Student: The target is a DUF2283 domain-containing protein from a Chloroflexota bacterium: MMLIEYDPEADALYIRLTKDESGHGEVSHTRELDEQRRVDIGEADEVIGVEILWASQGFTLAGLPQRREIGEALNSLGTFASVS

The starting binder is a nanobody, numbered sequentially rather than by an antibody scheme: QVQLQESGGGLVQAGGSLRLSCAASGRTSRINMMGWFRQAPGKEREFVAAIIPISDKTYDADSVKGRFAISRDNAKNTVYLQMNSLKPEDTAVYYCAASRVITVDMSPEYFDYWGQGTQVTVSS

Modelled complex:
């Protein structure tokens, strides 16, 4: 199940990509895709989540894991711009 | 911390209506979902309805679709549950709940904050 959290004070969006919220899996390392987008990776090389900085200013989904599912989930928020 | 206070419960005859209110106070800026659950005696707490504050998108359980409506007053950090065409099966304690996350899995475990509950009793 994908969980989405937005912090309006930081303008930061976090998208947890686990399908069954069973784990608060520990982040082993973080891969920076660019200055705006970071991907958290677990010890088993699984994707834990995606952090988007300055989310209200728009961002792209290009190169993100589970891109389609993320796009569908973001549509439920109704406020974030995304560029495929 | 976030505090949730329900009001509007009571006794009503079948076919009647009630409107529940839930006022949120405290550090409400990180609330990304608010909603209602209910629990009848001997049953598990079940999802009723939810709303996403930043988009006003709503979700309803199938058992109440078309009869209950959730809405929000942005200026007051308050959500409402309008309950119409009430049935005896709707008798339960109704709980306001809030979450820092948005999810389509409306399990109680994803909700961080809970009110004390308000009793709704529907007589036949």
């Amino acid at each position: 199940m994908m969980l989405i959290e937005y912090d309006p004070e930081a303008d930061a969006l976090y998208i947890r990509l686990t399908k069954d919220e069973s784990g608060h899996g520990e982040v082993s390392h973080t891969r920076e895709l660019d200055e705006q987008r970071r991907v958290d990776i677990g010890e088993a090389d699984e994707v834990i989540g995606v952090e988007i900085l300055w989310a209200s200013q728009g961002f792209t989904l290009a190169g993100l894991p589970q891109r389609r599912e993320i796009g569908e989930a973001l549509n439920s928020l109704g406020t974030f711009a995304s560029v495929s | 911390q976030v505090q949730l206070q329900e009001s509007g419960g009571g006794l009503v005859q079948a076919g009647g209506s009630l409107r529940l209110s839930c006022a949120a106070s405290g550090r409400t800026s990180r609330i990304n979902m608010m909603g209602w659950f209910r629990q009848a005696p001997g049953k598990e707490r079940e999802f009723v309805a939810a709303i996403i504050p930043i988009s006003d998108k709503t979700y309803d359980a199938d058992s109440v679709k078309g009869r209950f409506a959730i809405s929000r007053d942005n200026a007051k950090n308050t959500v409402y549950l309008q309950m119409n065409s009430l049935k005896p099966e709707d008798t339960a304690v109704y709980y306001c709940a809030a979450s820092r996350v948005i999810t389509v899995d409306m399990s109680p475990e994803y909700f961080d904050y809970w009110g004390q509950g308000t009793q709704v009793t529907v007589s036949s």

What does the site look like?

Tutor: It joins the target's N-terminal segment, including the strand from L3 to D7, with a patch around its S76 and L77. All the structures and binding changes here are computational predictions, not measurements.

In the binder's CDR3, I102 makes a backbone hydrogen bond with target I4 and rests against target L77, while V101 and T103 cover target L3. Binder Y110 hydrogen-bonds to target E21, and D105 lies against target M1, close to E21's like charge. In CDR1, R30 forms a salt bridge with target D7, and N32 bonds to the backbone of target Y6. In CDR2, I54 and S55 meet target L77.

Student: What does S29M + N32W + D105I do?

Tutor: Predicted affinity decreases. Binder N32 supplies a backbone-directed hydrogen bond that bulky tryptophan may disrupt, perhaps outweighing any relief from removing D105's charge near target E21. The design has no reliable pose, so this is inference.

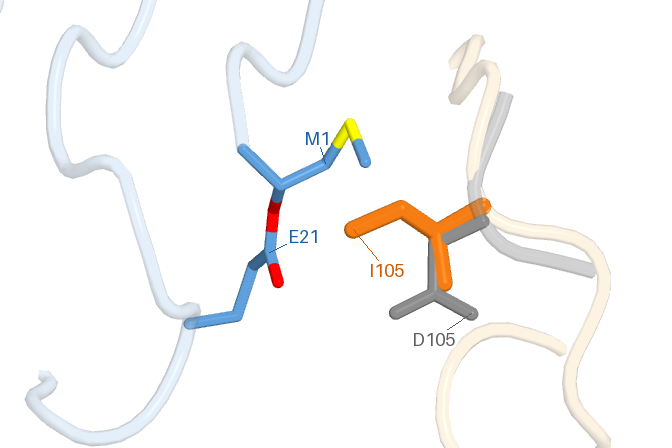
D105I is overlaid on the baseline pose near target M1 and E21, with the old side chain gray, the new one orange and target residues blue. Each close-up shows one of several predicted models, with close polar atoms joined by dashes; only those that persist from model to model count as bonds in the text.

Student: And V101I + T103Y + Y110N?

Tutor: This design is less likely to bind, by the model, and its placement is uncertain. Larger side chains at binder 101 and 103 could crowd target L3, while asparagine may be too short to replace Y110 against target E21.

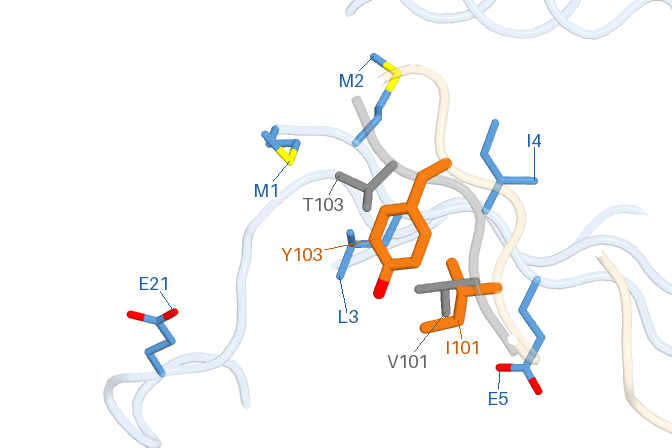
V101I and T103Y are shown with target M1 through E5 and E21.

Student: What about Y59W + Y110D?

Tutor: The pair is predicted to be deleterious. Binder Y59 only grazes target S76, but aspartate at 110 would replace a hydrogen-bond partner of target E21 with a like charge. Repulsion is plausible, though no dependable structure shows it.

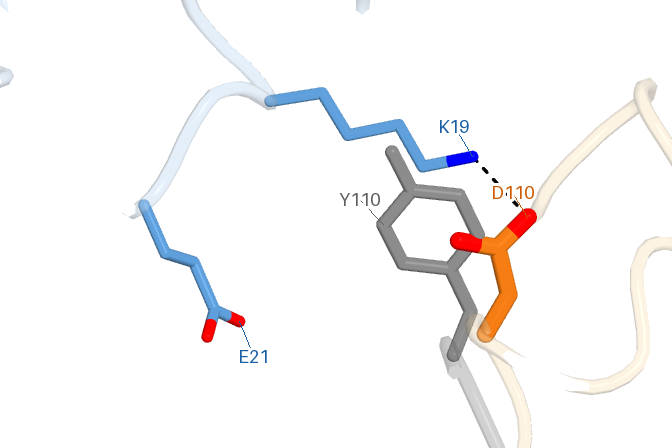
Y110D is shown near target K19 and E21.

Student: How does R30E + I54L + Y110Q fare?

Tutor: It is expected to reduce affinity. The new contacts are unresolved, but glutamate cannot keep R30's salt bridge to target D7. The other substitutions may also disturb packing on target L77 and E21.

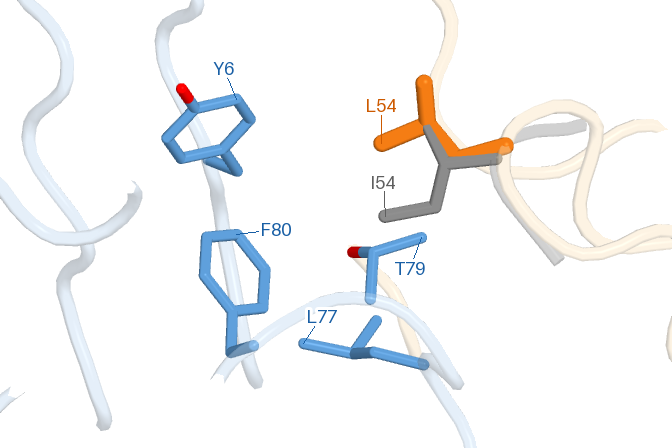
I54L is overlaid on the baseline pose among target Y6, L77, T79 and F80.

Student: What happens with I52F + D105V?

Tutor: Predicted affinity decreases, with no clear binding arrangement. Binder I52 sits just within reach of target S76 and L77, where a rigid ring may not fit. Valine removes the charge near target E21 but could alter D105's contact with target M1.

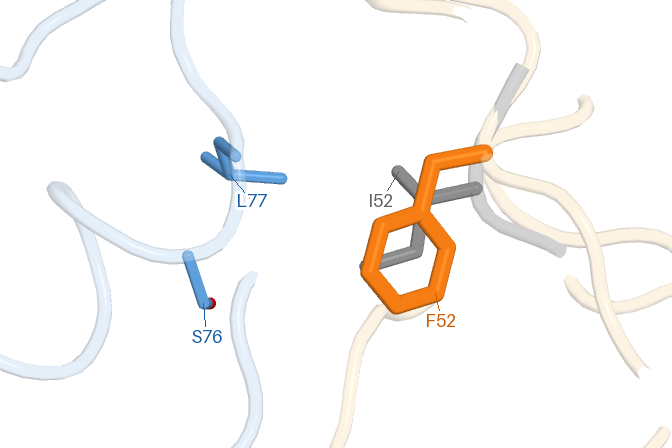
I52F is shown beside target S76 and L77.

Student: And S55N + D56G + I102L?

Tutor: This is predicted to be about neutral, so the starting design remains the baseline. Binder L102 keeps the backbone bond and adds packing on target I4. N55 bonds to the backbone of target G78 instead of S76 and loses contact with L77, while binder K57 picks up the S76 bond. Binder 56 makes no lasting contact either way. The gains and losses may cancel.

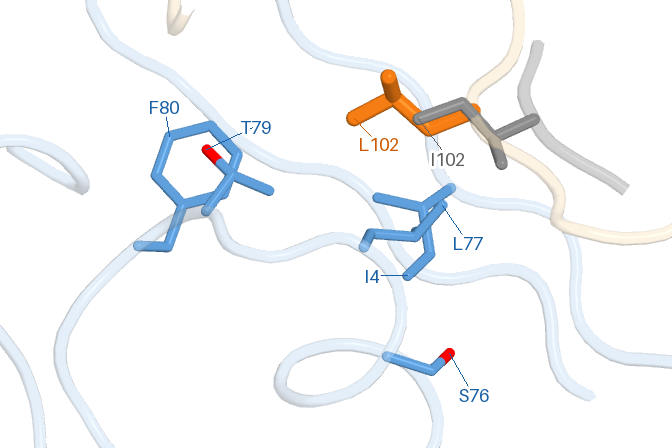
I102L is shown with target I4, S76, L77, T79 and F80.

Student: What does V101T + I102V + Y110A give?

Tutor: A design less likely to bind, by the model. It cannot be placed reliably, but all three substitutions remove nonpolar surface from residues that touch target L3, L77 or E21, which probably loosens the fit.

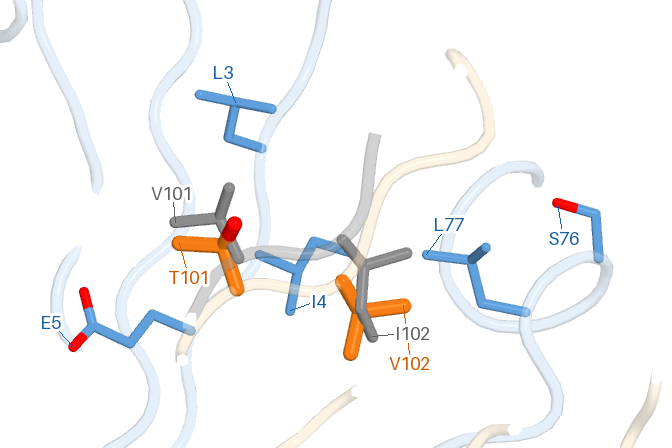
I102V and V101T are shown with target L3, I4, E5, S76 and L77.

Student: How about I52T + S55H?

Tutor: These are expected to reduce affinity. The binder's small S55 bonds to the backbone of target S76, where histidine may be too bulky, and threonine at 52 offers target L77 less hydrophobic surface. Without a trustworthy pose, both explanations are tentative.

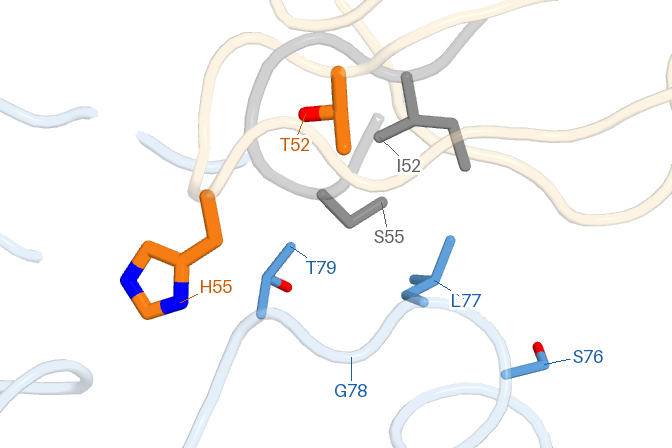
S55H and I52T are shown beside target S76 through T79.

Student: What about K57Q + I102M?

Tutor: Predicted affinity increases greatly, and this becomes the baseline. Binder M102 keeps the backbone bond and now nestles against target I4 and T79 as well as L77. Methionine is long, unbranched and flexible, which may let it span the strand and the neighboring patch. Binder Q57 lies against target L77, whereas lysine only brushed S76, and binder S55 gains contact with target G78. The two substitutions' shares cannot be separated.

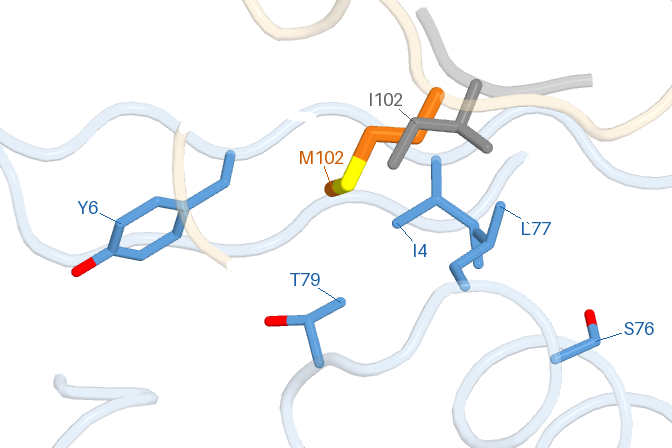
I102M is shown among target I4, Y6, S76, L77 and T79.

Student: And Q57T + V104T + E109R?

Tutor: The set is predicted to be beneficial, and all three carry forward. Binder T57 stays against target L77 and adds a hydrogen bond to its backbone, a natural role for a short hydroxyl side chain. At binder 109, a glutamate with no stable partner becomes an arginine that forms a salt bridge with target E21. Binder 104 remains at the fringe of the interface.

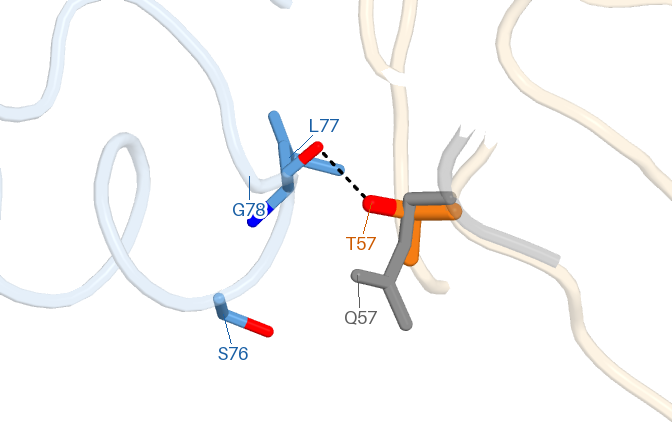
Q57T is shown with target S76, L77 and G78.

Student: What does S29G + I52F + T103D do?

Tutor: Predicted affinity decreases sharply, and no credible pose emerges. In the baseline, binder S29 bonds to target E9, I52 touches target L77 and T103 covers target L3. Glycine removes the hydroxyl, phenylalanine may crowd, and aspartate would put a charge against leucine.

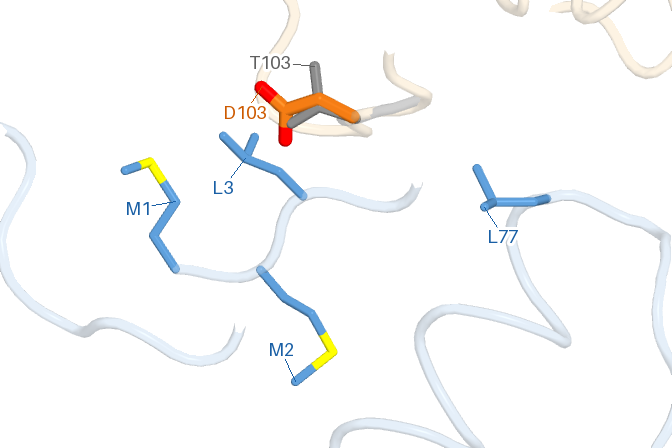
T103D is shown with target M1, M2, L3 and L77.

Student: How does P53V + D56G fare?

Tutor: It is expected to enhance affinity and becomes the baseline. Neither CDR2 position holds a target contact before or after. Elsewhere, binder T103 gains a bond to the backbone of target M2, and S29 loses its bond to target E9. These contacts do not clearly explain the gain, although removing proline and adding glycine might let the loop settle differently.

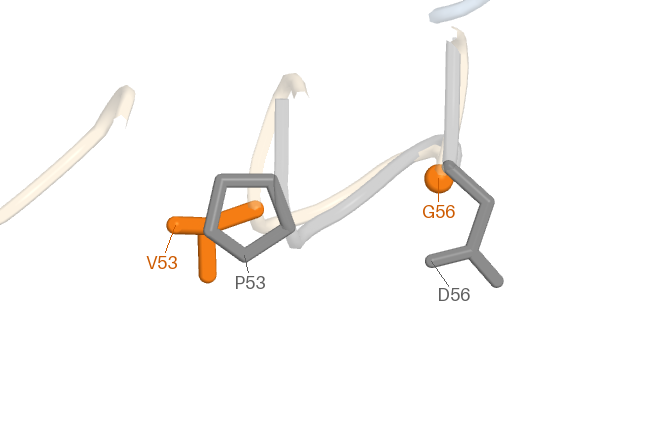
P53V and D56G are shown with no target residue close enough to draw.

Student: What about R30A + V101P?

Tutor: The model makes this design less likely to bind. Binder R30 by now pairs with both target E5 and D7, and alanine reaches neither. P101 still touches target L3, so the lost salt bridges are the likelier cause, though proline could also strain CDR3.

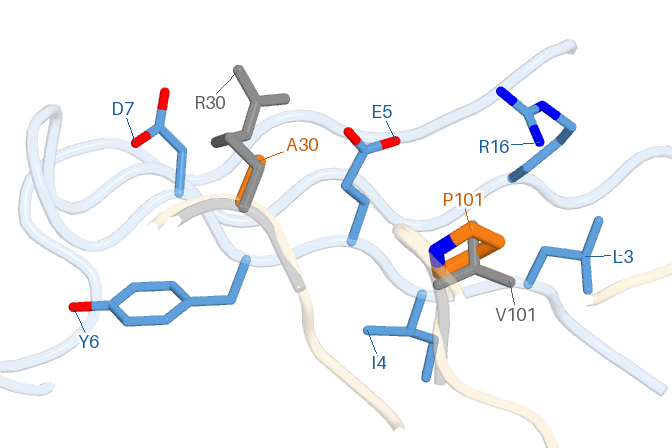
V101P and R30A are shown with target L3 through D7 and R16.

Student: And N32R + R100S + Y110E?

Tutor: That is predicted to be strongly deleterious, with the new geometry left uncertain. Serine cannot keep binder R100's salt bridge to target E5, and arginine may not fit where N32 meets target Y6. Binder Y110 now rests on target M1 and L3, nonpolar neighbors poorly suited to glutamate.

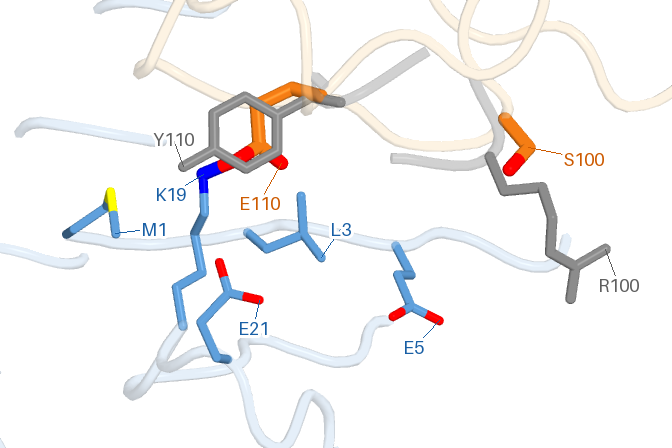
Y110E and R100S are shown with target M1, L3, E5, K19 and E21.

Student: What happens with M102I + Y110I?

Tutor: A large decrease in predicted affinity follows. Binder I102 retains the backbone bond and target L77 but no longer packs against target I4 or T79. I110 leaves target M1 and L3 and merely skims E21. Binder S55 and T57 both lose their bonds to the target's L77 backbone. New contacts from S55 to target G78 and from T104 to target L77 apparently do not compensate.

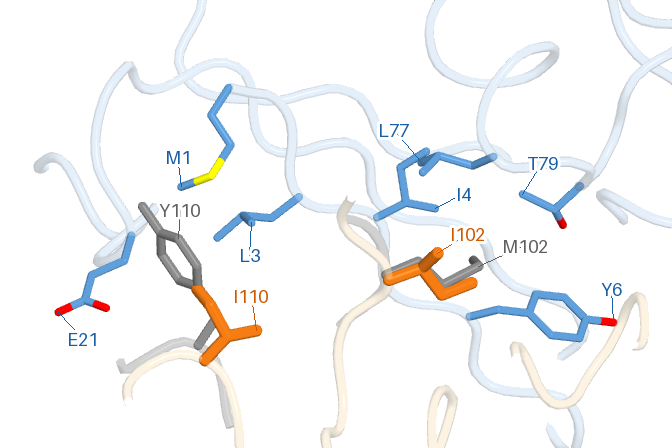
M102I and Y110I are shown with target M1, L3, I4, E21, L77 and T79.

Student: How about V101D + M102Y + D105Q?

Tutor: It is expected to reduce affinity greatly. With no settled pose, the old contacts are the only guide: aspartate would face target L3, tyrosine may overfill the space between target I4, L77 and T79, and glutamine could shift the contact with target M1.

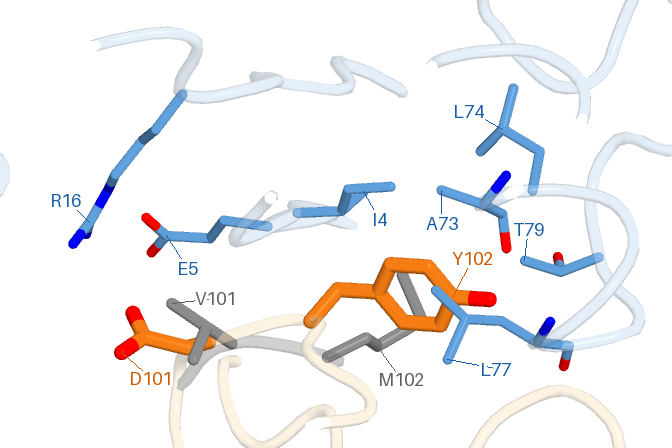
M102Y and V101D are overlaid on the baseline pose near target I4, E5, R16, L77 and T79.

Student: And S55N + M102L?

Tutor: This design is far less likely to bind, by the model. Binder L102 keeps target I4 and L77 but misses T79. N55 bonds to the backbone of target G78, giving up serine's bond to L77 and its packing on G78 and T79. Binder T57 also loses target L77, and T103 its bond to target M2. Both substitutions appear in the earlier neutral design, but this baseline seems to have more to lose.

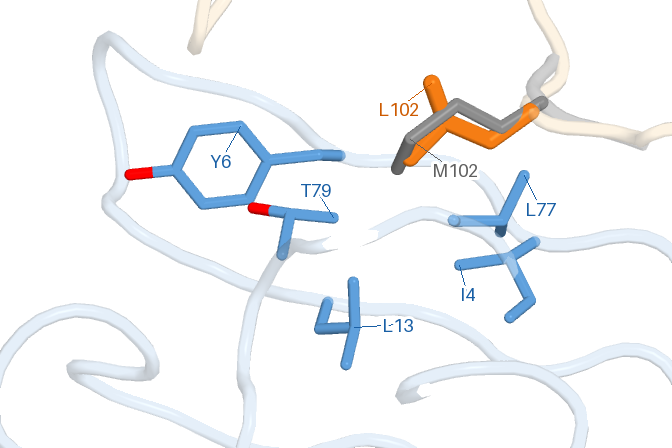
M102L is shown among target I4, Y6, L13, L77 and T79.

Student: Which design is best overall?

Tutor: The one carrying P53V + D56G + K57T + I102M + V104T + E109R relative to the start. Its predicted affinity is far higher, and its modelled interface is moderately confident.

Its sequence is: QVQLQESGGGLVQAGGSLRLSCAASGRTSRINMMGWFRQAPGKEREFVAAIIVISGTTYDADSVKGRFAISRDNAKNTVYLQMNSLKPEDTAVYYCAASRVMTTDMSPRYFDYWGQGTQVTVSS

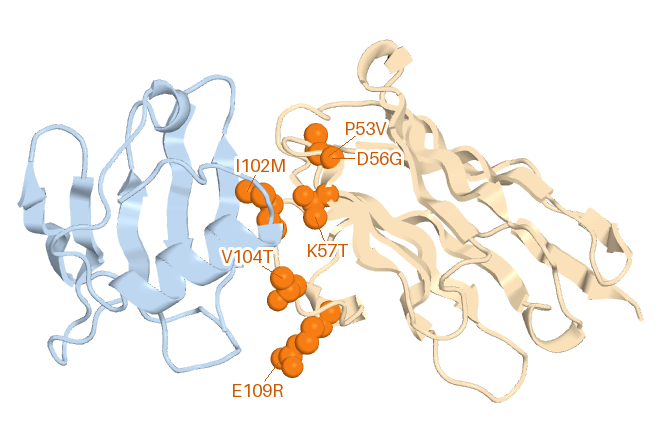
The whole final complex is shown with the target pale blue, the binder pale orange and side chains that differ from the start as orange spheres.

Student: So what does this target want from a binder?

Tutor: The predictions favor a CDR3 that bonds backbone to backbone with target I4 and places a flexible hydrophobic side chain, M102, across target I4, L77 and T79. Binder V101, T103 and aromatic Y110 cover target L3. In CDR2, small hydroxyl residues at 55 and 57 engage the target's L77 backbone, while I52 and I54 supply nonpolar packing, with V53 and G56 accompanying them in the loop. Binder arginines at 30, 100 and 109 complement target E5, D7 and E21, and N32 holds the backbone of target Y6.

The predictions disfavor designs with acidic residues at binder 30, 101, 103 or 110, bulkier ones at 32, 52 or 55, or replacements for M102 or Y110. Because every design changes several residues together, these preferences are inferred from combinations.